# Nanobody substitutions at the strand and helix site of a HicB-like antitoxin

An aspartate on a strand of the target offered both its backbone and its carboxylate for hydrogen bonding, next to a helix with acidic and hydrophobic patches. The target was the HicB-like antitoxin of toxin-antitoxin system domain-containing protein from Dehalococcoides mccartyi, and the binder was a 121-residue nanobody. All structures and binding effects described here were computed rather than measured.

Target sequence: METISKNLDYYMGLPYTVVIEPDEDNDGGTYYVARALELTGCIGDGDTPEEALESLAIHKRMWIESQLADGASIPEPQQKFNDYTKLIA

Starting nanobody: QVQLQESGGGLVQAGGSLRLSCAASGTTLSDLRSGWYRQAPGKEREFVAAINIFGSTDYADSVKGRFTISRDNAKNTVYLQMNSLKPEDTAVYYCAVSFLNHGSYDNPDYWGQGTQVTVSS

The predicted pose of the binder on its target:
């Protein structure tokens, strides 16, 4: 069996799909939400897109650490290259 | 697993002060929005104060200018300094944390056990 380790560093280096969208808080101010689409519930937010991305990175690490501690599977990104690899395998 | 433990509650005279602490284990509070909530007998739980991962704070109107939320990252602890206490501040106070920095305060991801604050006239 191939012994490639899929640890925290492995998943943090994968090119997950990130979407950033503005949202409105109850006071009418604008903030930003960043989502890692392949990681259900893994989101970050902030007053700027840059803060939202920083928050997402923090929460992605925690999300992955929790899944690894539980022995749960972690989705990998569905990029074109990954999809192509599955098709030719 | 995330655990939040409040302390510092008790009985205090009106006009007095208390400092609540919430120590966390199983998580790093600098990575989460921390908040304080309270529930008086016969009432719904209400938001009191929050501090997000970037240090921005927010307060319920009823406590602005009297309560201060802060975080000590080295001790992995969030505080609520409560000054000029009034009988209507009597409640069980809960620490809670959320993965989100904005949006509704209604659904924190983890809750503490609560600590009683009683303000006598």
């Amino acid at each position: 069996m191939e012994t490639i380790s899929k640890n925290l560093d492995y998943y943090m280096g994968l090119p997950y799909t990130v979407v950033i969208e503005p949202d409105e808080d109850n006071d009418g101010g604008t903030y930003y939400v960043a989502r890692a689409l392949e990681l259900t519930g893994c989101i970050g937010d902030g007053d700027t897109p840059e803060e939202a991305l920083e928050s997402l990175a923090i929460h992605k690490r925690m999300w992955i650490e929790s899944q690894l501690a539980d022995g749960a599977s972690i989705p990998e990104p569905q990029q074109k290259f990954n999809d192509y690899t599955k098709l030719i395998a | 697993q995330v655990q939040l433990q409040e302390s510092g509650g008790g009985l205090v005279q009106a006009g007095g002060s208390l400092r609540l602490s919430c120590a966390a284990s199983g998580t790093t509070l600098s990575d989460l929005r921390s908040g304080w909530y309270r529930q008086a007998p016969g009432k719904e739980r209400e938001f009191v104060a929050a501090i997000n991962i970037f240090g921005s704070t927010d307060y319920a109107d009823s406590v602005k200018g009297r309560f201060t939320i802060s975080r000590d990252n080295a001790k992995n602890t969030v505080y609520l300094q409560m000054n000029s206490l009034k009988p209507e501040d009597t409640a069980v106070y809960y620490c809670a944390v959320s993965f989100l920095n904005h949006g509704s305060y209604d659904n924190p991801d983890y809750w503490g056990q609560g600590t009683q604050v009683t303000v006598s006239s």

Numbering was sequential along each chain, without an antibody scheme. Initially, binder N101 and H102 in CDR3 hydrogen-bonded to that aspartate, target D45, while CDR1 and CDR2 lay against the helix. Each variant was made from, and compared with, the best design so far, termed the incumbent. All substitutions were in the binder.

## The helix face and its adjoining strand

When L32F and S56R were modeled together, the complex was stabilized, and this variant became the incumbent. In CDR1, phenylalanine kept the leucine's contact with target M62. In CDR2, where serine had made no lasting contact, arginine formed salt bridges with target D47 and E51. A larger hydrophobic surface and a complementary charge were both plausible contributors.

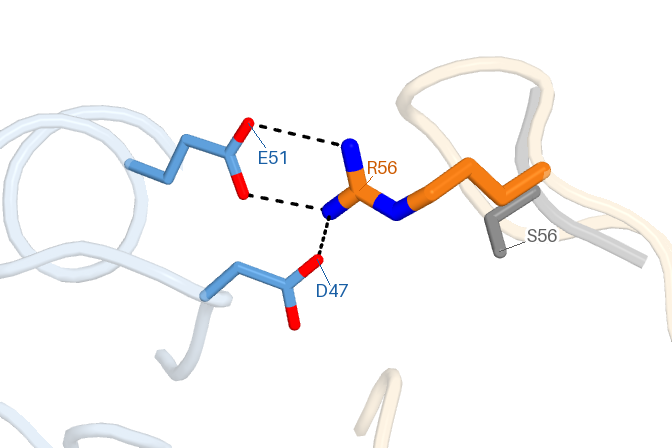
Binder S56R near target D47 and E51, with the old side chain in gray, the new one in orange and target residues in blue. These views use one predicted model apiece and draw its polar contacts as dashes; the text follows the consensus of the predictions, so the two can differ.

The predicted outcome of F99I with S104D, both in CDR3, was a gain in binding, and both were carried forward. Isoleucine retained the phenylalanine's contact with target H59 but lost M62. Serine had grazed target N26, whereas aspartate had no consistent partner. These contacts did not explain the gain.

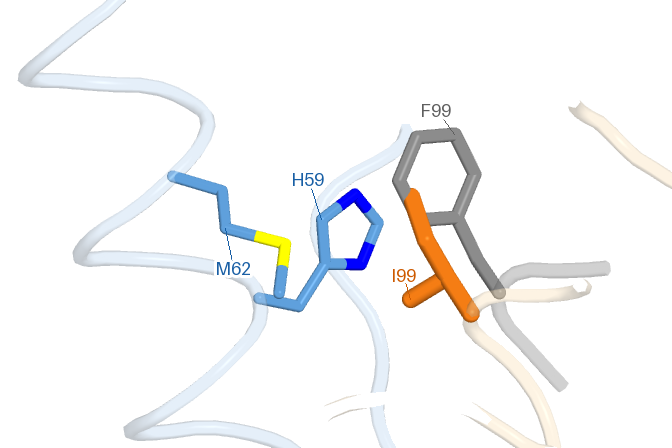
Binder F99I with target H59 and M62.

Carrying L100F, the binder was severely impaired in predicted binding, and the incumbent stood. Leucine had rested against target I43, G44 and D45, but the variant could not be placed reliably. A rigid ring probably fitted this stretch of strand less well than the smaller aliphatic side chain.

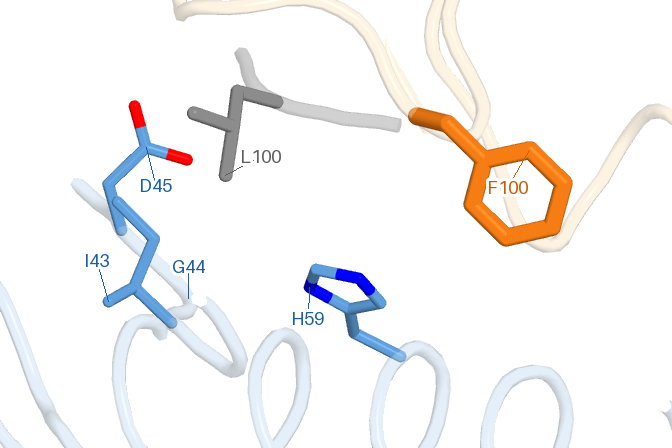
Binder L100F, overlaid on the earlier design's pose, with target I43, G44, D45 and H59.

The sequence containing F54W was predicted to bind more tightly and became the incumbent. The CDR2 phenylalanine had touched target E51 and E54. Tryptophan lay against G46, E51 and S55 and hydrogen-bonded to E54. Its broader ring and indole NH apparently outweighed the loss of a hydrogen bond from binder N101 to the target D45 backbone.

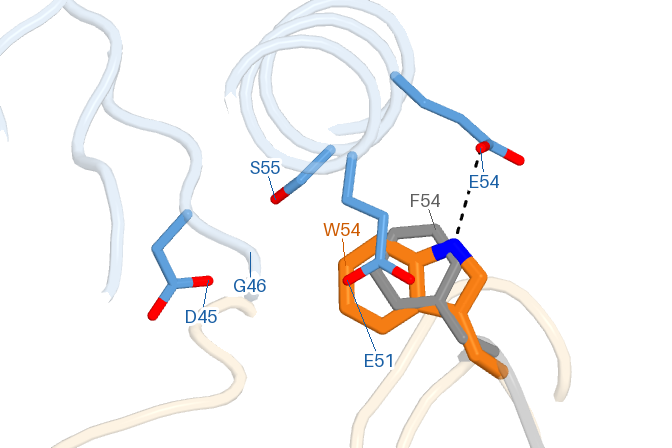
Binder F54W with target D45, G46, E51, E54 and S55.

Following R56Y, the modeled complex showed impaired binding, so arginine was retained. The salt bridges to target D47 and E51 gave way to a glancing contact with E51. Binder H102 gained a hydrogen bond to target D45, but this seemingly could not replace the charge pairing.

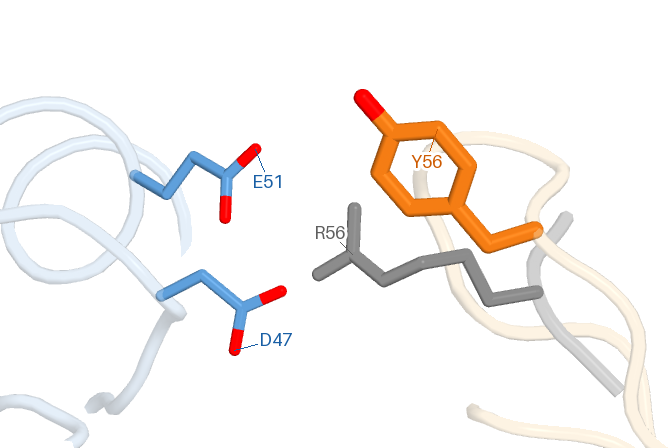
Binder R56Y with target D47 and E51.

## CDR3 and the target aspartates

Together, I99Y and H102K made the binder stickier toward the target in the model, and this variant became the incumbent. Tyrosine reached target M62 as well as H59. Lysine preserved the histidine's contacts with target Y31, G46 and D47 and its backbone bond to D45, while replacing a hydrogen bond to D47 with a salt bridge. Nearby, binder N101 exchanged a hydrogen bond to target D45 for one to S55, and the binder G103 backbone engaged D45. Neither substitution could be credited alone.

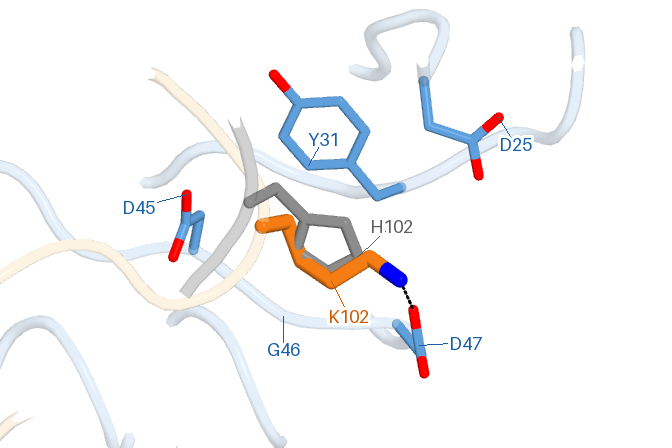
Binder H102K with target D25, Y31, D45, G46 and D47.

When K102H and G103P were modeled, the stability of the complex was essentially unaffected, and the incumbent remained. Histidine gave up the salt bridge to target D47 but hydrogen-bonded to D25. Proline, which lacks an amide hydrogen, lost the glycine's backbone bond to target D45, and binder D104 approached the like-charged D25. New contacts, including binder I53 against target S55, may have offset these costs.

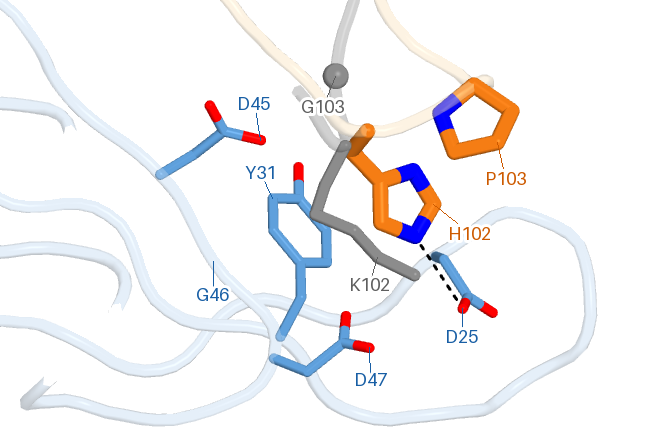
Binder K102H and G103P with target D25, Y31, D45, G46 and D47.

The computed outcome of Y99F with K102H was a loss of binding, and neither was kept. Phenylalanine contacted target H59 and M62 as tyrosine had, while histidine reduced the D47 salt bridge to a hydrogen bond. Binder N101 switched from target S55 back to D45, and G103 lost its backbone bond. The missing charge was a possible cause, but the previous variant had tolerated histidine, so the tyrosine hydroxyl might also have mattered.

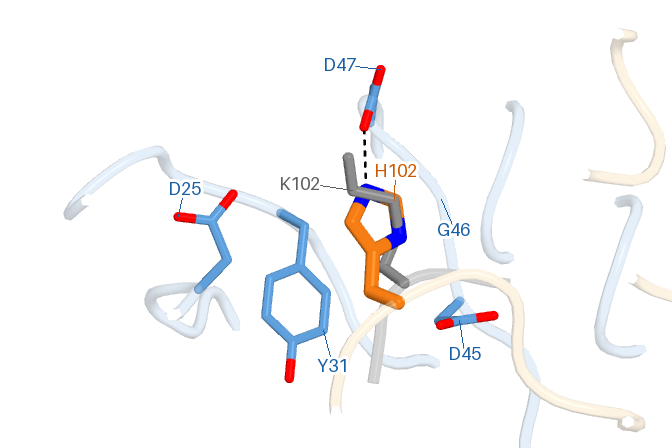
Binder K102H with target D25, Y31, D45, G46 and D47.

## Around target M62 and the CDR3 loop

Carrying F32V and Y99R, the binder was greatly impaired in predicted binding, and the pair was discarded. Valine only brushed target M62, and arginine retained H59 but lost M62. Binder K102 also lost its packing against target D45, G46 and D47. Both aromatic rings had thus been removed from the methionine, whose nonpolar side chain generally suits them.

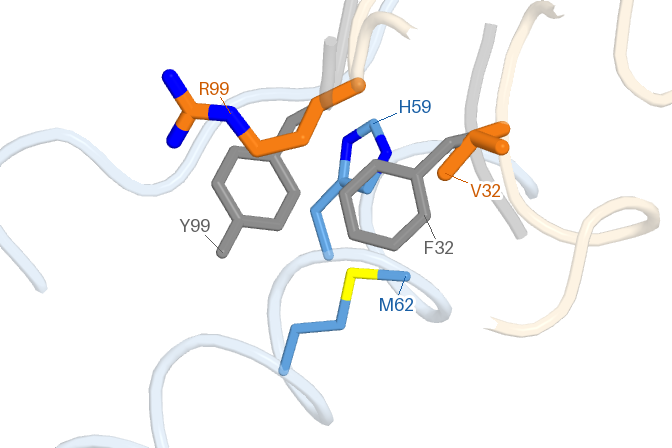
Binder Y99R and F32V with target H59 and M62.

The sequence containing F32V alone was predicted to bind far more loosely and was set aside. Valine still touched target M62, but presumably covered less of it than phenylalanine had. This substitution was therefore enough for a large loss, leaving the effect of Y99R unresolved.

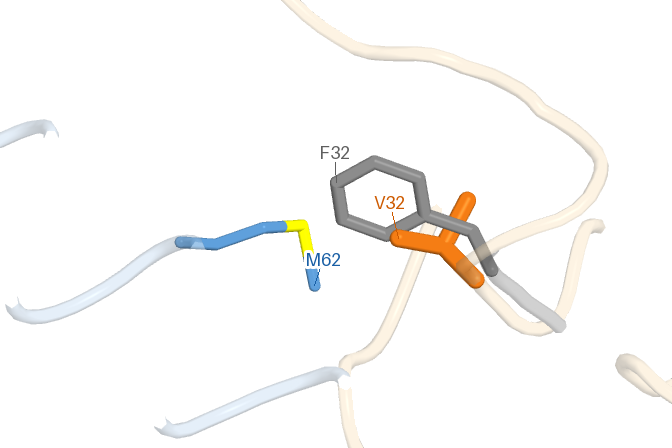
Binder F32V with target M62.

Following F32Y and K102R, the complex showed little change in predicted binding, and the incumbent was kept. Tyrosine maintained the contact with target M62. Arginine kept the backbone bond to target D45 and the salt bridge to D47, and also paired with D25. Conserving the ring and the charge appeared sufficient, and the extra ion pair brought no net benefit in this combination.

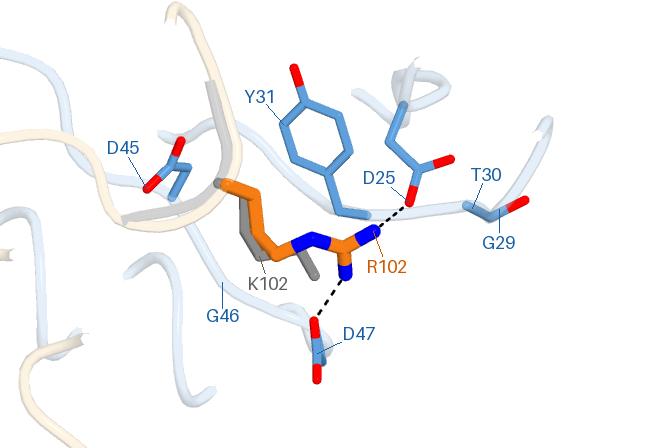
Binder K102R with target D25, G29, T30, Y31, D45, G46 and D47.

The combination of F32G and N101S left the modeled binder much less sticky, and it was dropped. No dependable binding arrangement emerged. Glycine removed the side chain that had met target M62, and serine shortened a residue that had bonded to target S55. The result with F32V suggested that losing the ring might have sufficed.

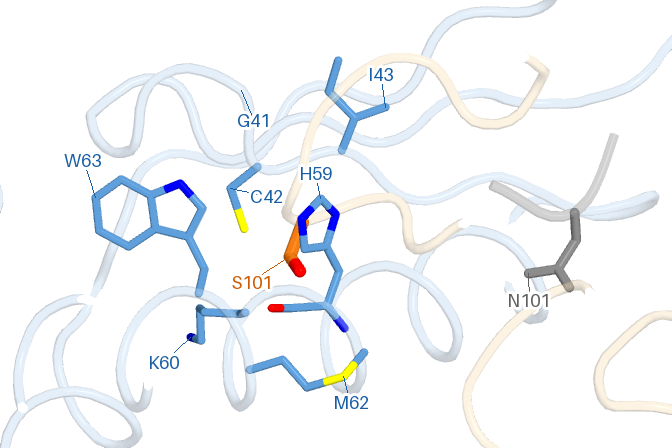
Binder N101S, overlaid on the earlier design's pose, with target G41, C42, I43, H59, K60, M62 and W63.

## CDR2 and the acidic patch

When R56F and N101F were modeled, the complex was strongly destabilized, and the incumbent stayed. The binder's position was uncertain. Phenylalanine could reproduce neither the arginine's salt bridges to target D47 and E51 nor the asparagine's hydrogen bond to S55, and either loss could have contributed.

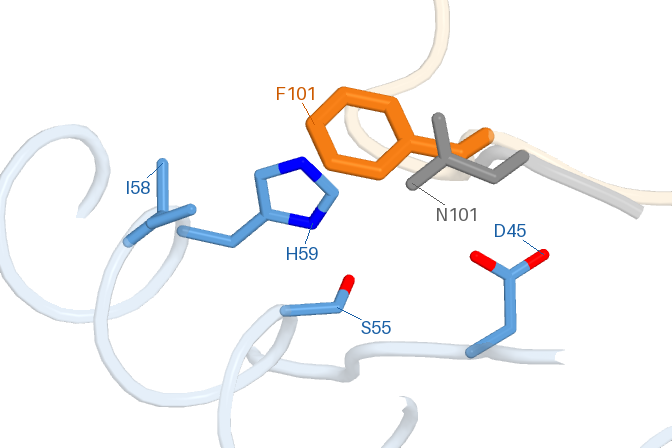
Binder N101F with target D45, S55, I58 and H59.

The predicted outcome of I53L with L100F was a large loss of binding, so neither was adopted. At position 53, leucine skimmed target S55 and I58 much as isoleucine had. Phenylalanine at 100 retained only target I43, and binder K102 lost its packing along D45 to D47. L100F, already unfavorable alone, was the likelier cause.

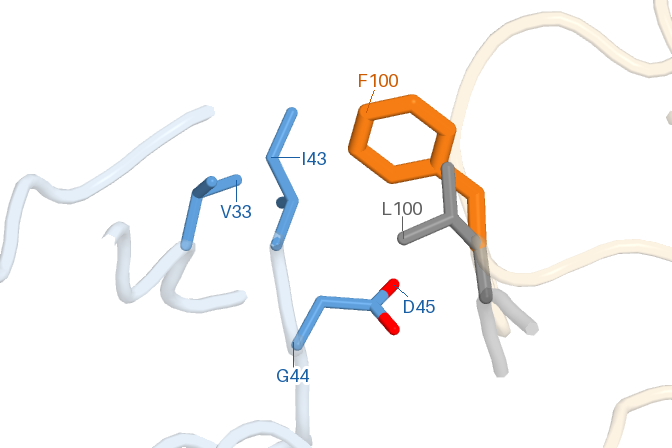
Binder L100F with target V33, I43, G44 and D45.

Carrying W54R, the binder was heavily impaired in computed binding, and tryptophan was retained. The indole had covered target G46, E51 and E54 and hydrogen-bonded to E54, whereas the arginine variant had no well-defined placement. Despite the neighboring glutamates, this position appeared to need a broad ring more than a positive charge.

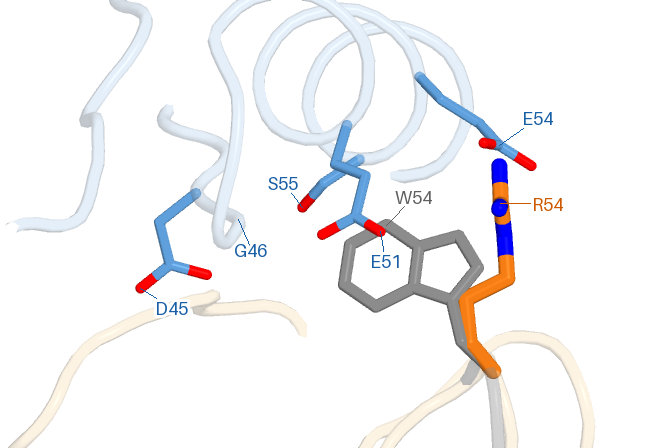
Binder W54R, overlaid on the earlier design's pose, with target D45, G46, E51, E54 and S55.

The sequence containing T27S and R56L was expected to bind much more loosely and was not kept. In CDR1, serine at 27 touched target M62 as lightly as threonine had. Leucine at 56 lost the salt bridges to target D47 and E51 and found no stable partner. Together with R56Y, this pointed to the value of the charge.

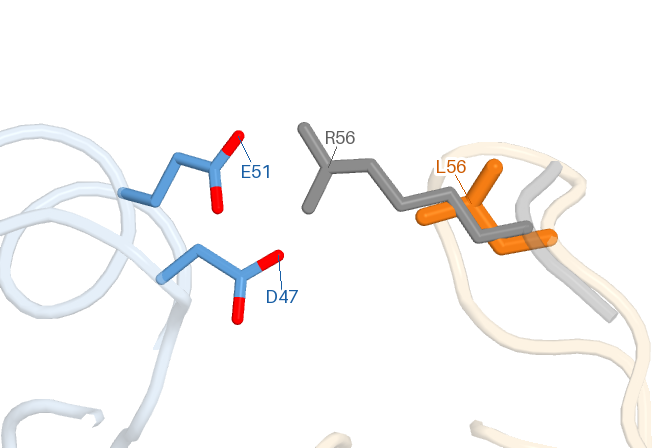
Binder R56L with target D47 and E51.

## The strand edge and the neighboring helix

Following L100F and N101S, the modeled complex showed sharply impaired binding, and the incumbent held. Phenylalanine touched target I43 and D45 but no longer G44. Serine kept the backbone bond to D45 but lost the bond to S55, and binder K102 no longer rested against target D47. The serine's own effect could not be separated from that of L100F.

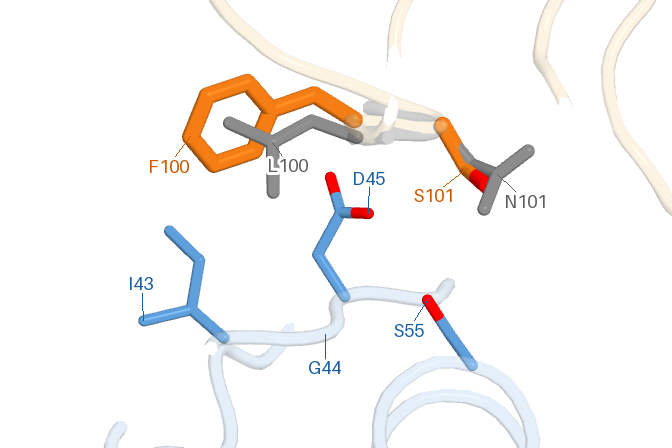
Binder L100F and N101S with target I43, G44, D45 and S55.

In the model, D31I with Y99T rendered the binder far less sticky, and both were discarded. Isoleucine in CDR1 contacted target I58 and M62 as aspartate had, while threonine kept H59 but lost M62. Binder K102 gained a salt bridge to target D25 but lost packing against D45. Reduced coverage of the methionine was an incomplete explanation, since an earlier variant with I99 had improved despite losing that contact.

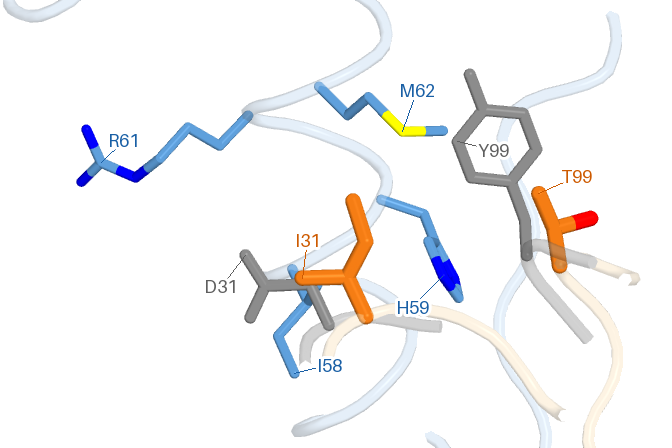
Binder Y99T and D31I with target I58, H59, R61 and M62.

When L100F and N101T were modeled, the complex was greatly destabilized, leaving the incumbent in place. Threonine lost the bond to target S55 but gained hydrogen bonds to D45, including its backbone. Phenylalanine again missed target G44, and binder K102 lost packing against D45. The added polar contacts apparently could not compensate for a poor fit at position 100.

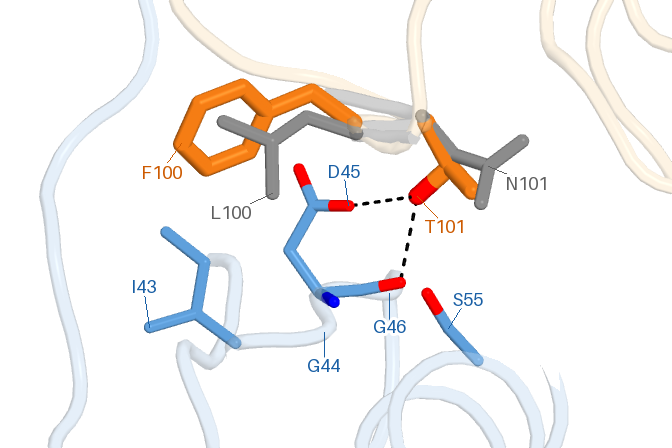
Binder L100F and N101T with target I43, G44, D45, G46 and S55.

## The complete interface

The best design was the variant that introduced I99Y and H102K. It differed from the start by L32F, F54W, S56R, F99Y, H102K and S104D, and was predicted to bind far better, with a confidently modeled interface.

Final nanobody: QVQLQESGGGLVQAGGSLRLSCAASGTTLSDFRSGWYRQAPGKEREFVAAINIWGRTDYADSVKGRFTISRDNAKNTVYLQMNSLKPEDTAVYYCAVSYLNKGDYDNPDYWGQGTQVTVSS

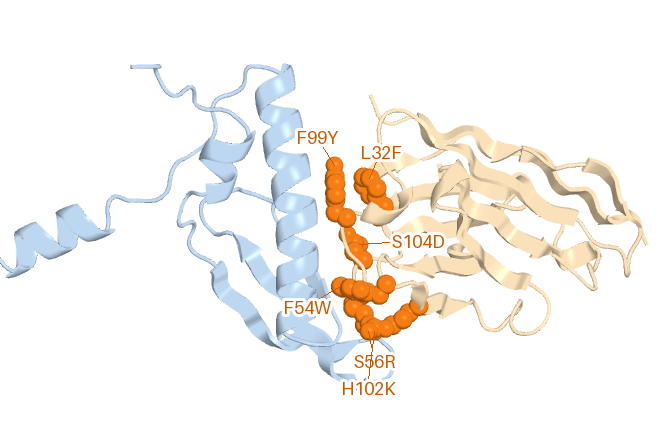
The whole final complex, with the target in pale blue, the binder in pale orange and side chains differing from the start as orange spheres.

On the helix, the predictions favored an aromatic residue at binder position 32 against target M62, and tryptophan at 54 against E51 and E54. Tyrosine at 99, spanning target H59 and M62, was supported only in combination. Binder D31 also met target I58 and M62, although its preferred chemistry remained unresolved.

Along the strand and adjoining loop, the predictions favored leucine at 100 against target I43 to D45, with binder residues 101 to 103 making backbone hydrogen bonds to D45 and N101 reaching S55. Arginine at 56 suited target D47 and E51. Lysine at 102 also paired with D47, although arginine or histidine was tolerated there in certain combinations.

The models argued against small residues at 32, arginine at 54, uncharged replacements at 56 and phenylalanine at 100. Overall, they favored positive charge directed at target D47 and E51, aromatic rings over the helix and a close aliphatic fit beside the strand.